# Designing a minibinder against a phage tail assembly protein

The target is a phage tail assembly protein, with this sequence: MTKKSEDLAAATNSAVKSSFEHEFKVPLPYGPDKTLEKVTIRRPMGGDLRGVKLAMLQEIDAGVLFALLPRITTPLITEAHVQKIDPIDAVTIMVGINDFFSA

The starting minibinder has this sequence: SDLRALRRRLRRRLPPRQRRIILSLVRVLRRFARSPAQLDEAADLVARIYVALARGEPATAYLNGGEPPPSYEEFLARVREQLKAAARQ

Folding the sequences together gives this model.
């Protein structure tokens, strides 16, 4: 009875991706006269979760963007950058990050 | 600001995890959207994600614009109402 559930979980885990690339619909202001057109967002590892409460990870919350994006982006973006992200881009990024936490 | 009504409507449509995704997106968009045009764009975005999740597709399946996905108009109206209510605060 439990073997079917275990097989499904194993199949899901075998497809886990380690990063995704996000192309900004609205280029992100990134320094004087510069914009960021895209960013690579990697799967958070244990060190990236330092100081992040388990409840924040279990709840899909805007705080996840502010807490994690400055740690897992290349090029690096800061909390100040996060506040300027267009709503379309913010939602797309949030959904992509949420995929990392799907069982 | 009161997402309880939206949560109740979603209970009949989505599993708990997918409901939380939609509610969290509304909270995120309330933080960033500042004008009536942004609110309309935000509502459309959430509706497109809702339809993808309800169909078992990747959440980003319908985000490239173009024709709206089937069966999203009623949901769009509800999201629009919730975002407008939040913006009045």
């Amino acid at each position: 009875m439990t073997k079917k559930s275990e097989d499904l979980a194993a199949a899901t885990n075998s497809a886990v991706k380690s990063s995704f690339e996000h192309e900004f619909k609205v280029p992100l202001p990134y320094g004087p006269d510069k914009t960021l057109e895209k960013v690579t967002i990697r799967r958070p590892m244990g060190g990236d979760l330092r100081g992040v409460k388990l409840a924040m990870l279990q709840e899909i919350d805007a705080g996840v963007l502010f807490a994690l994006l400055p740690r897992i982006t290349t090029p690096l973006i800061t909390e100040a950058h996060v506040q300027k992200i267009d709503p379309i881009d913010a939602v797309t990024i949030m959904v992509g990050i949420n995929d990392f936490f799907s069982a | 600001s009161d997402l309880r009504a939206l949560r109740r409507r979603l209970r009949r449509r989505l599993p708990p995890r997918q409901r939380r995704i939609i509610l969290s997106l509304v909270r995120v968009l309330r933080r960033f959207a500042r004008s009536p045009a942004q609110l309309d764009e935000a509502a459309d975005l959430v509706a497109r994600i809702y339809v993808a999740l309800a169909r078992g597709e990747p959440a980003t399946a319908y985000l490239n614009g173009g024709e709206p996905p089937p069966s999203y108009e009623e949901f769009l109206a509800r999201v629009r109402e919730q975002l407008k209510a939040a913006a009045r605060q």

Every structure and effect on binding described here comes from computer prediction, not laboratory measurement.

## Round 1: A33I

The first change puts a branched isoleucine at A33, in a binder loop. The starting design has no reliable placement on the target, so the alanine's contacts are unknown.

For this binder, A33I is predicted to be roughly binding-neutral. The variant cannot be placed with confidence either, and the starting design remains the incumbent, the best so far.

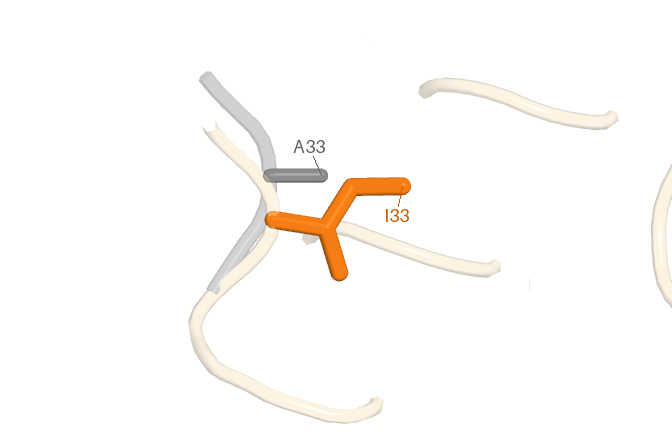
A33I, with the old binder overlaid on the new pose, the old side chain gray and the new one orange; target residues, blue in close-ups, are too distant to appear. Each close-up shows one of several predicted models, with close polar atoms joined by dashes; the description keeps to bonds found in a majority of the models.

## Round 2: I21L

I21, in the binder's second helix, also has no known contacts. It becomes leucine, which is the same size but branches farther from the backbone.

I21L improves predicted affinity for the target and becomes the incumbent. The binder now adopts a well-defined pose, with L21 resting against target N98. Leucine suits a helix better than isoleucine does, and its shape may also fit this surface more comfortably.

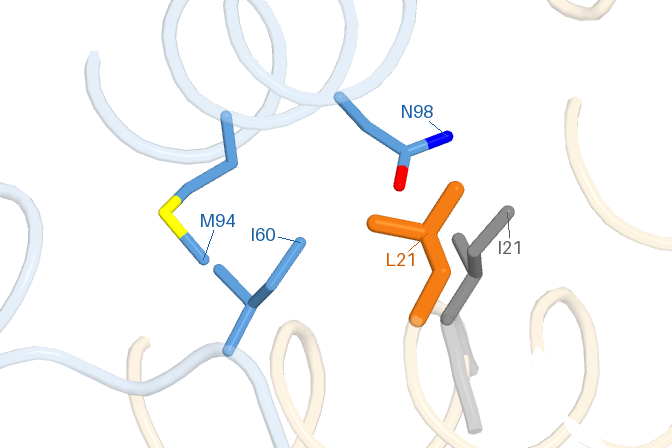
I21L with target I60, M94 and N98.

## Round 3: F32P

Proline replaces binder F32, a helix 2 residue whose ring nestles among target L65, F66, V82 and P87.

Computationally, the binder carrying F32P binds far less favorably than the incumbent, and its pose becomes uncertain. Proline cannot cover this hydrophobic patch as phenylalanine does, and it probably distorts the helix too.

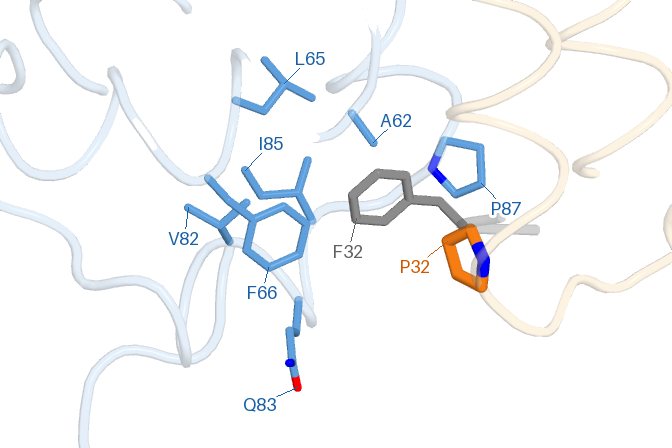
F32P with target residues including L65, F66, V82 and P87.

## Round 4: R34N

R34, in a binder loop, only grazes target Q83. Here it becomes a shorter, uncharged asparagine.

Carrying R34N, the binder is expected to bind about as well as the incumbent, which stays. N34 makes no consistent contact with the target, suggesting that the arginine's light touch contributes little.

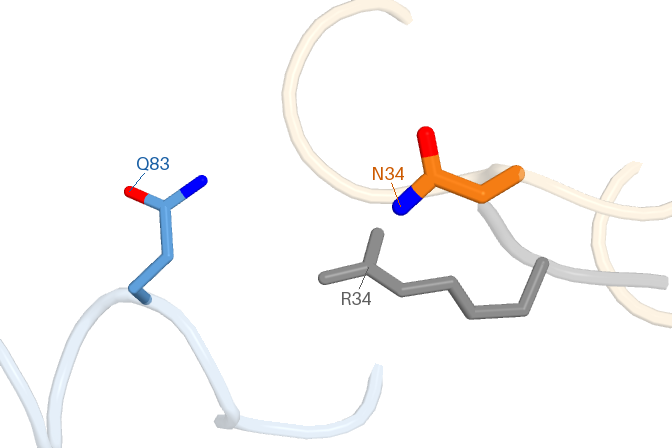
R34N with target Q83.

## Round 5: Q38R/E41F

Both changes fall in the binder's third helix, where Q38 hydrogen-bonds to target D86 and E41 lies against target I88.

In silico, the Q38R/E41F variant's affinity declines relative to the incumbent, and no dependable pose emerges. Arginine near an aspartate and phenylalanine near an isoleucine sound compatible, but the larger side chains may not fit the geometry. Either change could be responsible.

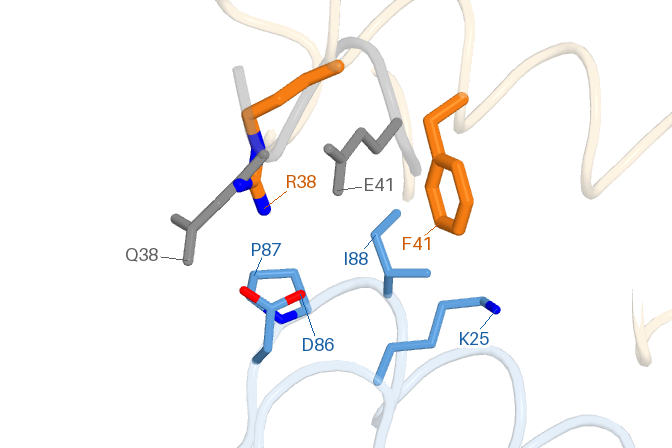
Q38R/E41F with target K25, D86, P87 and I88.

## Round 6: I49D

Binder I49, in helix 3, touches target V95. This round swaps it for negatively charged aspartate.

The I49D substitution sharply reduces predicted affinity, leaving the binder without a clear placement. A charge is costly to bury against valine, and aspartate may also destabilize the binder's own helix.

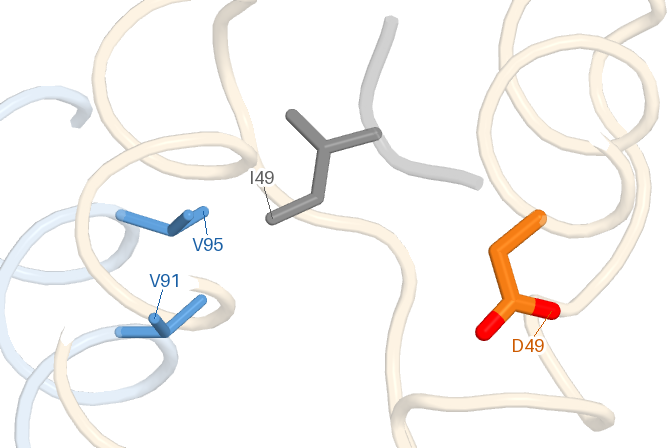
I49D with target V91 and V95.

## Round 7: A33R

In the incumbent, loop residue A33 brushes target P87. It now becomes a long, positively charged arginine.

For this binder, A33R is predicted to hinder binding. The pose is too uncertain to show why, though a charge may sit poorly beside the nonpolar proline. Size alone is a doubtful explanation, since isoleucine is neutral here in round 1, albeit in a design with no settled pose.

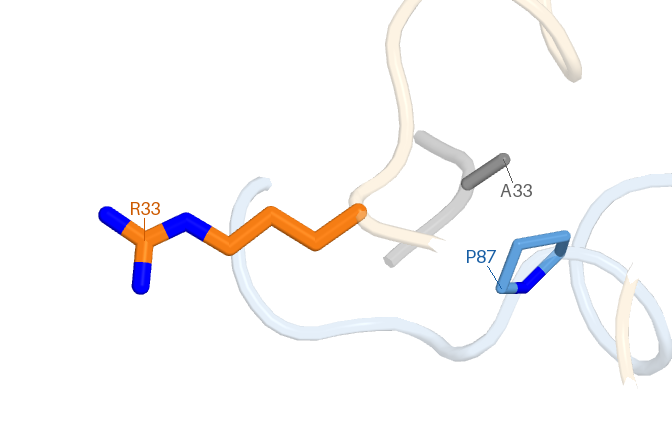
A33R with target P87.

## Round 8: L25V/L29W

One leucine in binder helix 2 shrinks while another grows. L25 contacts target V91 and M94, and L29 contacts target P87 and V91.

Together, L25V/L29W weakens modelled affinity for the target, and the new contacts cannot be read reliably. Valine may fall short of the surface that leucine reaches, or tryptophan may crowd it. This round cannot separate the two.

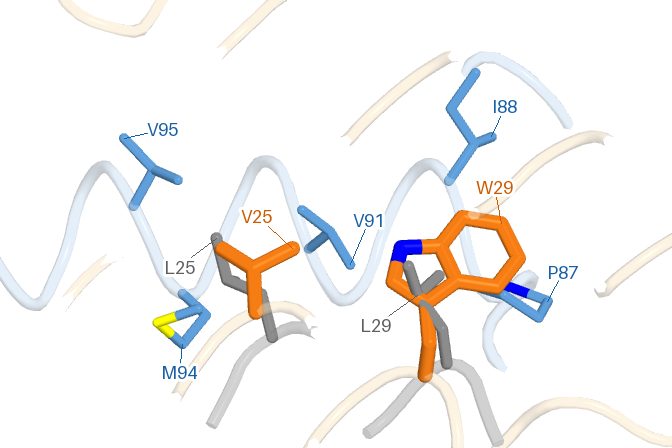
L25V/L29W with target P87, I88, V91, M94 and V95.

## Round 9: R20P/A42L

Binder R20, in helix 2, hydrogen-bonds to the backbone of target Q58 and leans on target E59. Binder A42, in helix 3, just reaches target I88. They become proline and leucine, respectively.

Computationally, the binder carrying R20P/A42L compares very unfavorably with the incumbent and has no trustworthy pose. Proline cannot make the arginine's hydrogen bond and may bend the helix, but the added bulk of leucine could also contribute.

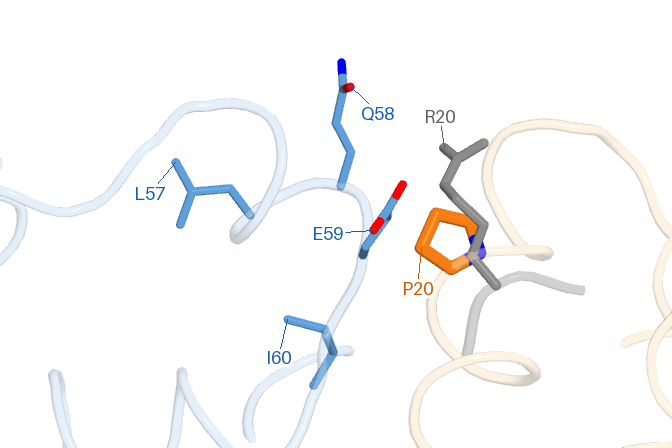
R20P with target L57, Q58, E59 and I60.

## Round 10: A42L

Now A42L comes alone, enlarging the binder alanine that skims target I88.

Carrying A42L, the design is predicted to be a weaker binder than the incumbent. Its placement is unresolved, perhaps because there is little room here for leucine. The loss is smaller than in round 9, which suggests that R20P does additional harm there.

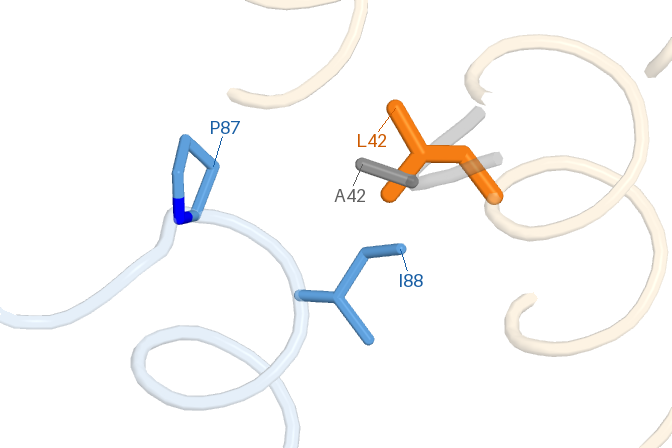
A42L with target P87 and I88.

## Round 11: L25K/N64A

Lysine replaces binder L25, the helix 2 partner of target V91 and M94. Alanine replaces binder N64, a loop residue with no lasting target contact in the incumbent.

In silico, the L25K/N64A variant's affinity falls far below the incumbent's, with no convincing docked arrangement. A charge facing hydrophobic residues is a plausible cause, although this pair alone cannot establish that.

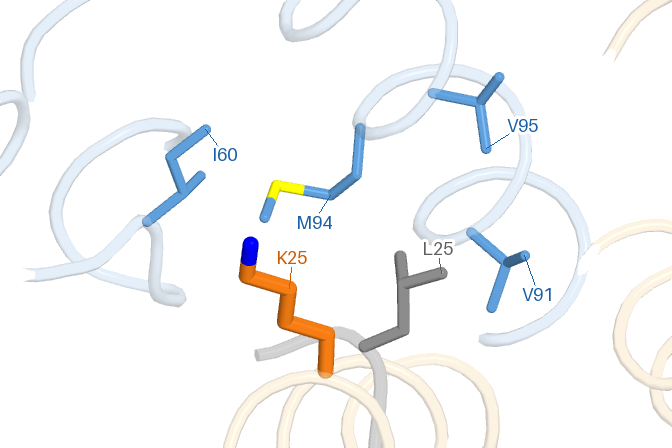
L25K, from the paired variant, with target I60, V91, M94 and V95.

## Round 12: L25K

This round makes only L25K, again replacing the binder leucine that meets target V91 and M94.

The L25K substitution greatly reduces computed affinity, and the pose is again undefined. Lysine is therefore enough to cause a large loss without N64A. Its charged tip would probably have to shed water against a nonpolar surface that offers nothing in return.

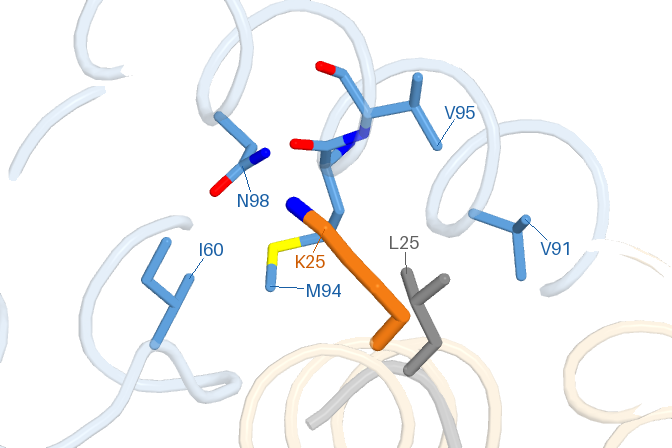
L25K with target I60, V91, M94, V95 and N98.

## Round 13: L21V/R31K

These changes in binder helix 2 each preserve the side chain's chemical class. L21 sits against target N98, while R31 lies along target A62 and F66.

For this binder, L21V/R31K is expected to hinder binding, and the interface is no longer well defined. Valine branches next to the backbone, like the original isoleucine, which would fit a preference for leucine at position 21. But lysine also lacks arginine's broad, flat end, so the loss cannot be pinned on either change.

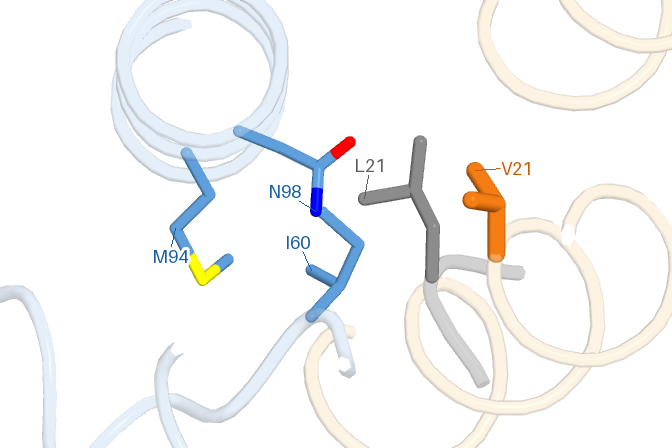
L21V with target I60, M94 and N98.

## Round 14: L25P

Binder L25, facing target V91 and M94 from helix 2, now becomes proline.

L25P severely weakens predicted affinity for the target and leaves no credible pose. Proline has less reach than leucine and lacks the backbone NH that a helix uses for hydrogen bonding. The valine, lysine and proline variants are all consistent with a need for a fairly long, nonpolar, helix-friendly residue here, though valine has appeared only in a pair.

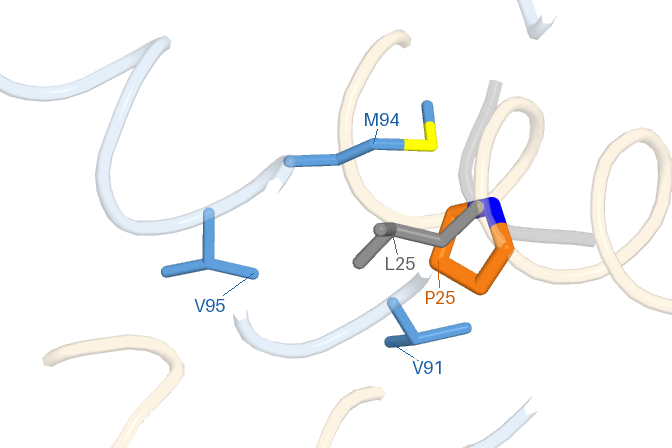
L25P with target V91, M94 and V95.

## Round 15: R17Y/L29W

Two aromatic residues enter binder helix 2. R17 rests on target F101 and hydrogen-bonds to its backbone, while L29 touches target P87 and V91.

Computationally, the binder carrying R17Y/L29W binds much less favorably than the incumbent and cannot be positioned reliably. Tyrosine may fail to replace the hydrogen bond, and tryptophan may be too bulky. Both variants containing L29W lose ground, but each has another change that could account for it.

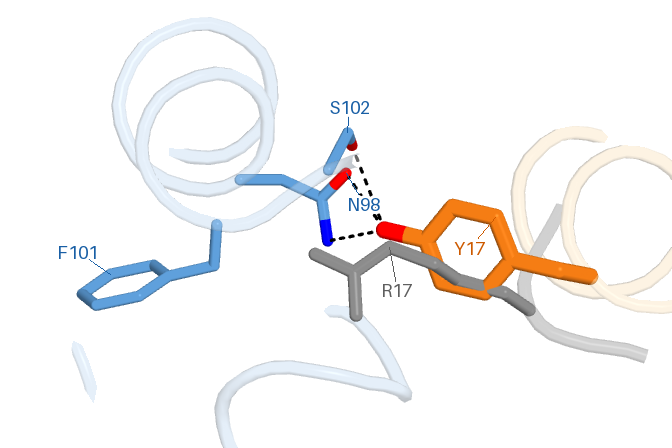
R17Y with target N98, F101 and S102.

## Round 16: L45Y/A54V

In binder helix 3, L45 lies against target I88 and V91, while A54 has no regular contact with the target. They become tyrosine and valine, respectively.

Carrying L45Y/A54V, the design is predicted to be a far stronger binder than the incumbent. It takes over, with both changes carried forward alongside I21L.

Y45 touches target I88 but not V91, and V54 still makes no steady contact. The packing also shifts along binder helix 2: L25 gains target V95, V28 gains target A90 and V91, and L29 loses target P87 and V91. The tyrosine ring may reseat the helices on this hydrophobic surface, or valine may alter packing within the binder. Since the changes arrive together, the credit belongs to the pair.

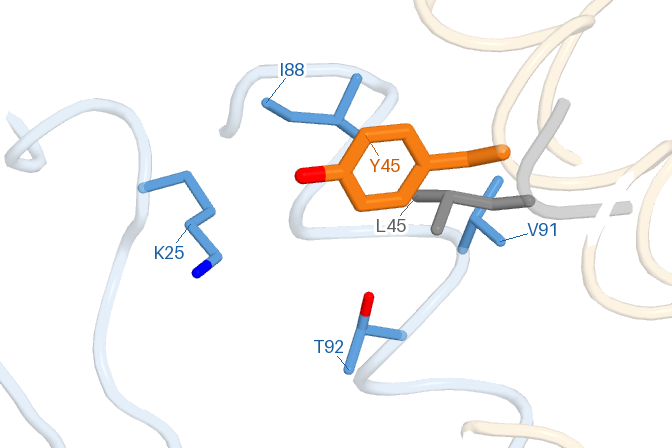
L45Y with target K25, I88, V91 and T92.

## Round 17: P15S

Serine replaces P15, a binder loop residue that does not consistently touch the target.

In silico, the P15S variant's affinity declines relative to the new incumbent. S15 has no steady target partner either, but binder L29 regains target V91 and binder A42 loses target I88. These shifts do not clearly explain the result. Proline's rigidity may help hold the loop leading into helix 2.

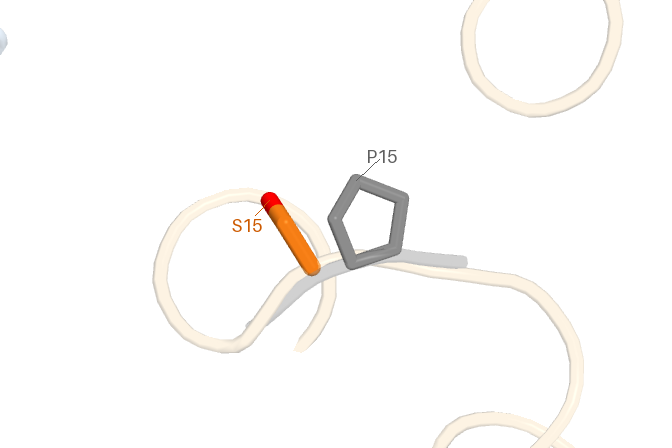
P15S, with no target residue near enough to show.

## Round 18: E41R

E41R reverses the charge of the binder helix 3 residue that rests against target I88.

The E41R substitution reduces predicted affinity, so the incumbent stays. The loss comes even though R41 keeps the I88 contact and forms a salt bridge with target D86. As in round 17, binder L29 regains target V91 while binder A42 loses target I88. That shared shift may mark a less favorable seating, which the salt bridge does not make up for.

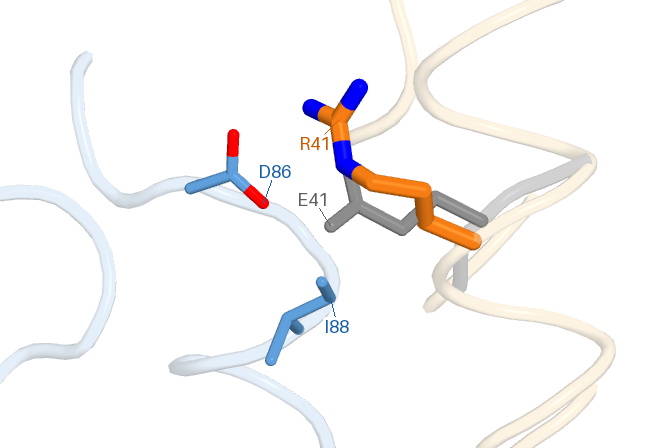
E41R with target D86 and I88.

## The best design

The best design carries I21L/L45Y/A54V. It has a confidently modelled interface and is predicted to bind far better than the starting design.

Its sequence is: SDLRALRRRLRRRLPPRQRRLILSLVRVLRRFARSPAQLDEAADYVARIYVALVRGEPATAYLNGGEPPPSYEEFLARVREQLKAAARQ

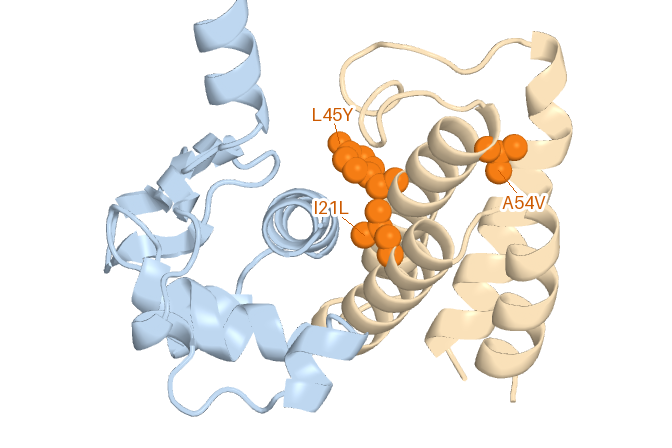
The whole final complex, with the target pale blue, the binder pale orange and the side chains of I21L/L45Y/A54V as orange spheres.

## What this target wants from a binder

The predictions favor a mostly hydrophobic face built from two helices. On binder helix 2, aromatic F32 covers the patch around target L65, F66, V82 and P87. Nonpolar L25 and V28 meet the surface around target V91 and M94. At binder position 21, beside target N98, leucine is favored over isoleucine.

Binder helix 3 gathers around target I88, using E41, a small alanine at 42 and tyrosine at 45. The tyrosine is favored in combination with valine at 54. Binder position 49 appears best left hydrophobic, and loop position 15 does better with proline than serine.

Hydrogen bonds complete the final model: binder R17 to target S102, binder S24 to the backbone of target E59 and I60, binder Q38 to target D86, and binder N64 to target K25. Polar side chains suit these positions, though no round isolates their value.

The predictions argue most strongly against charges at binder positions 25 and 49 and prolines within helix 2. They also disfavor extra bulk at 42 and arginine at 33 or 41, even when, as at 41, it adds a salt bridge.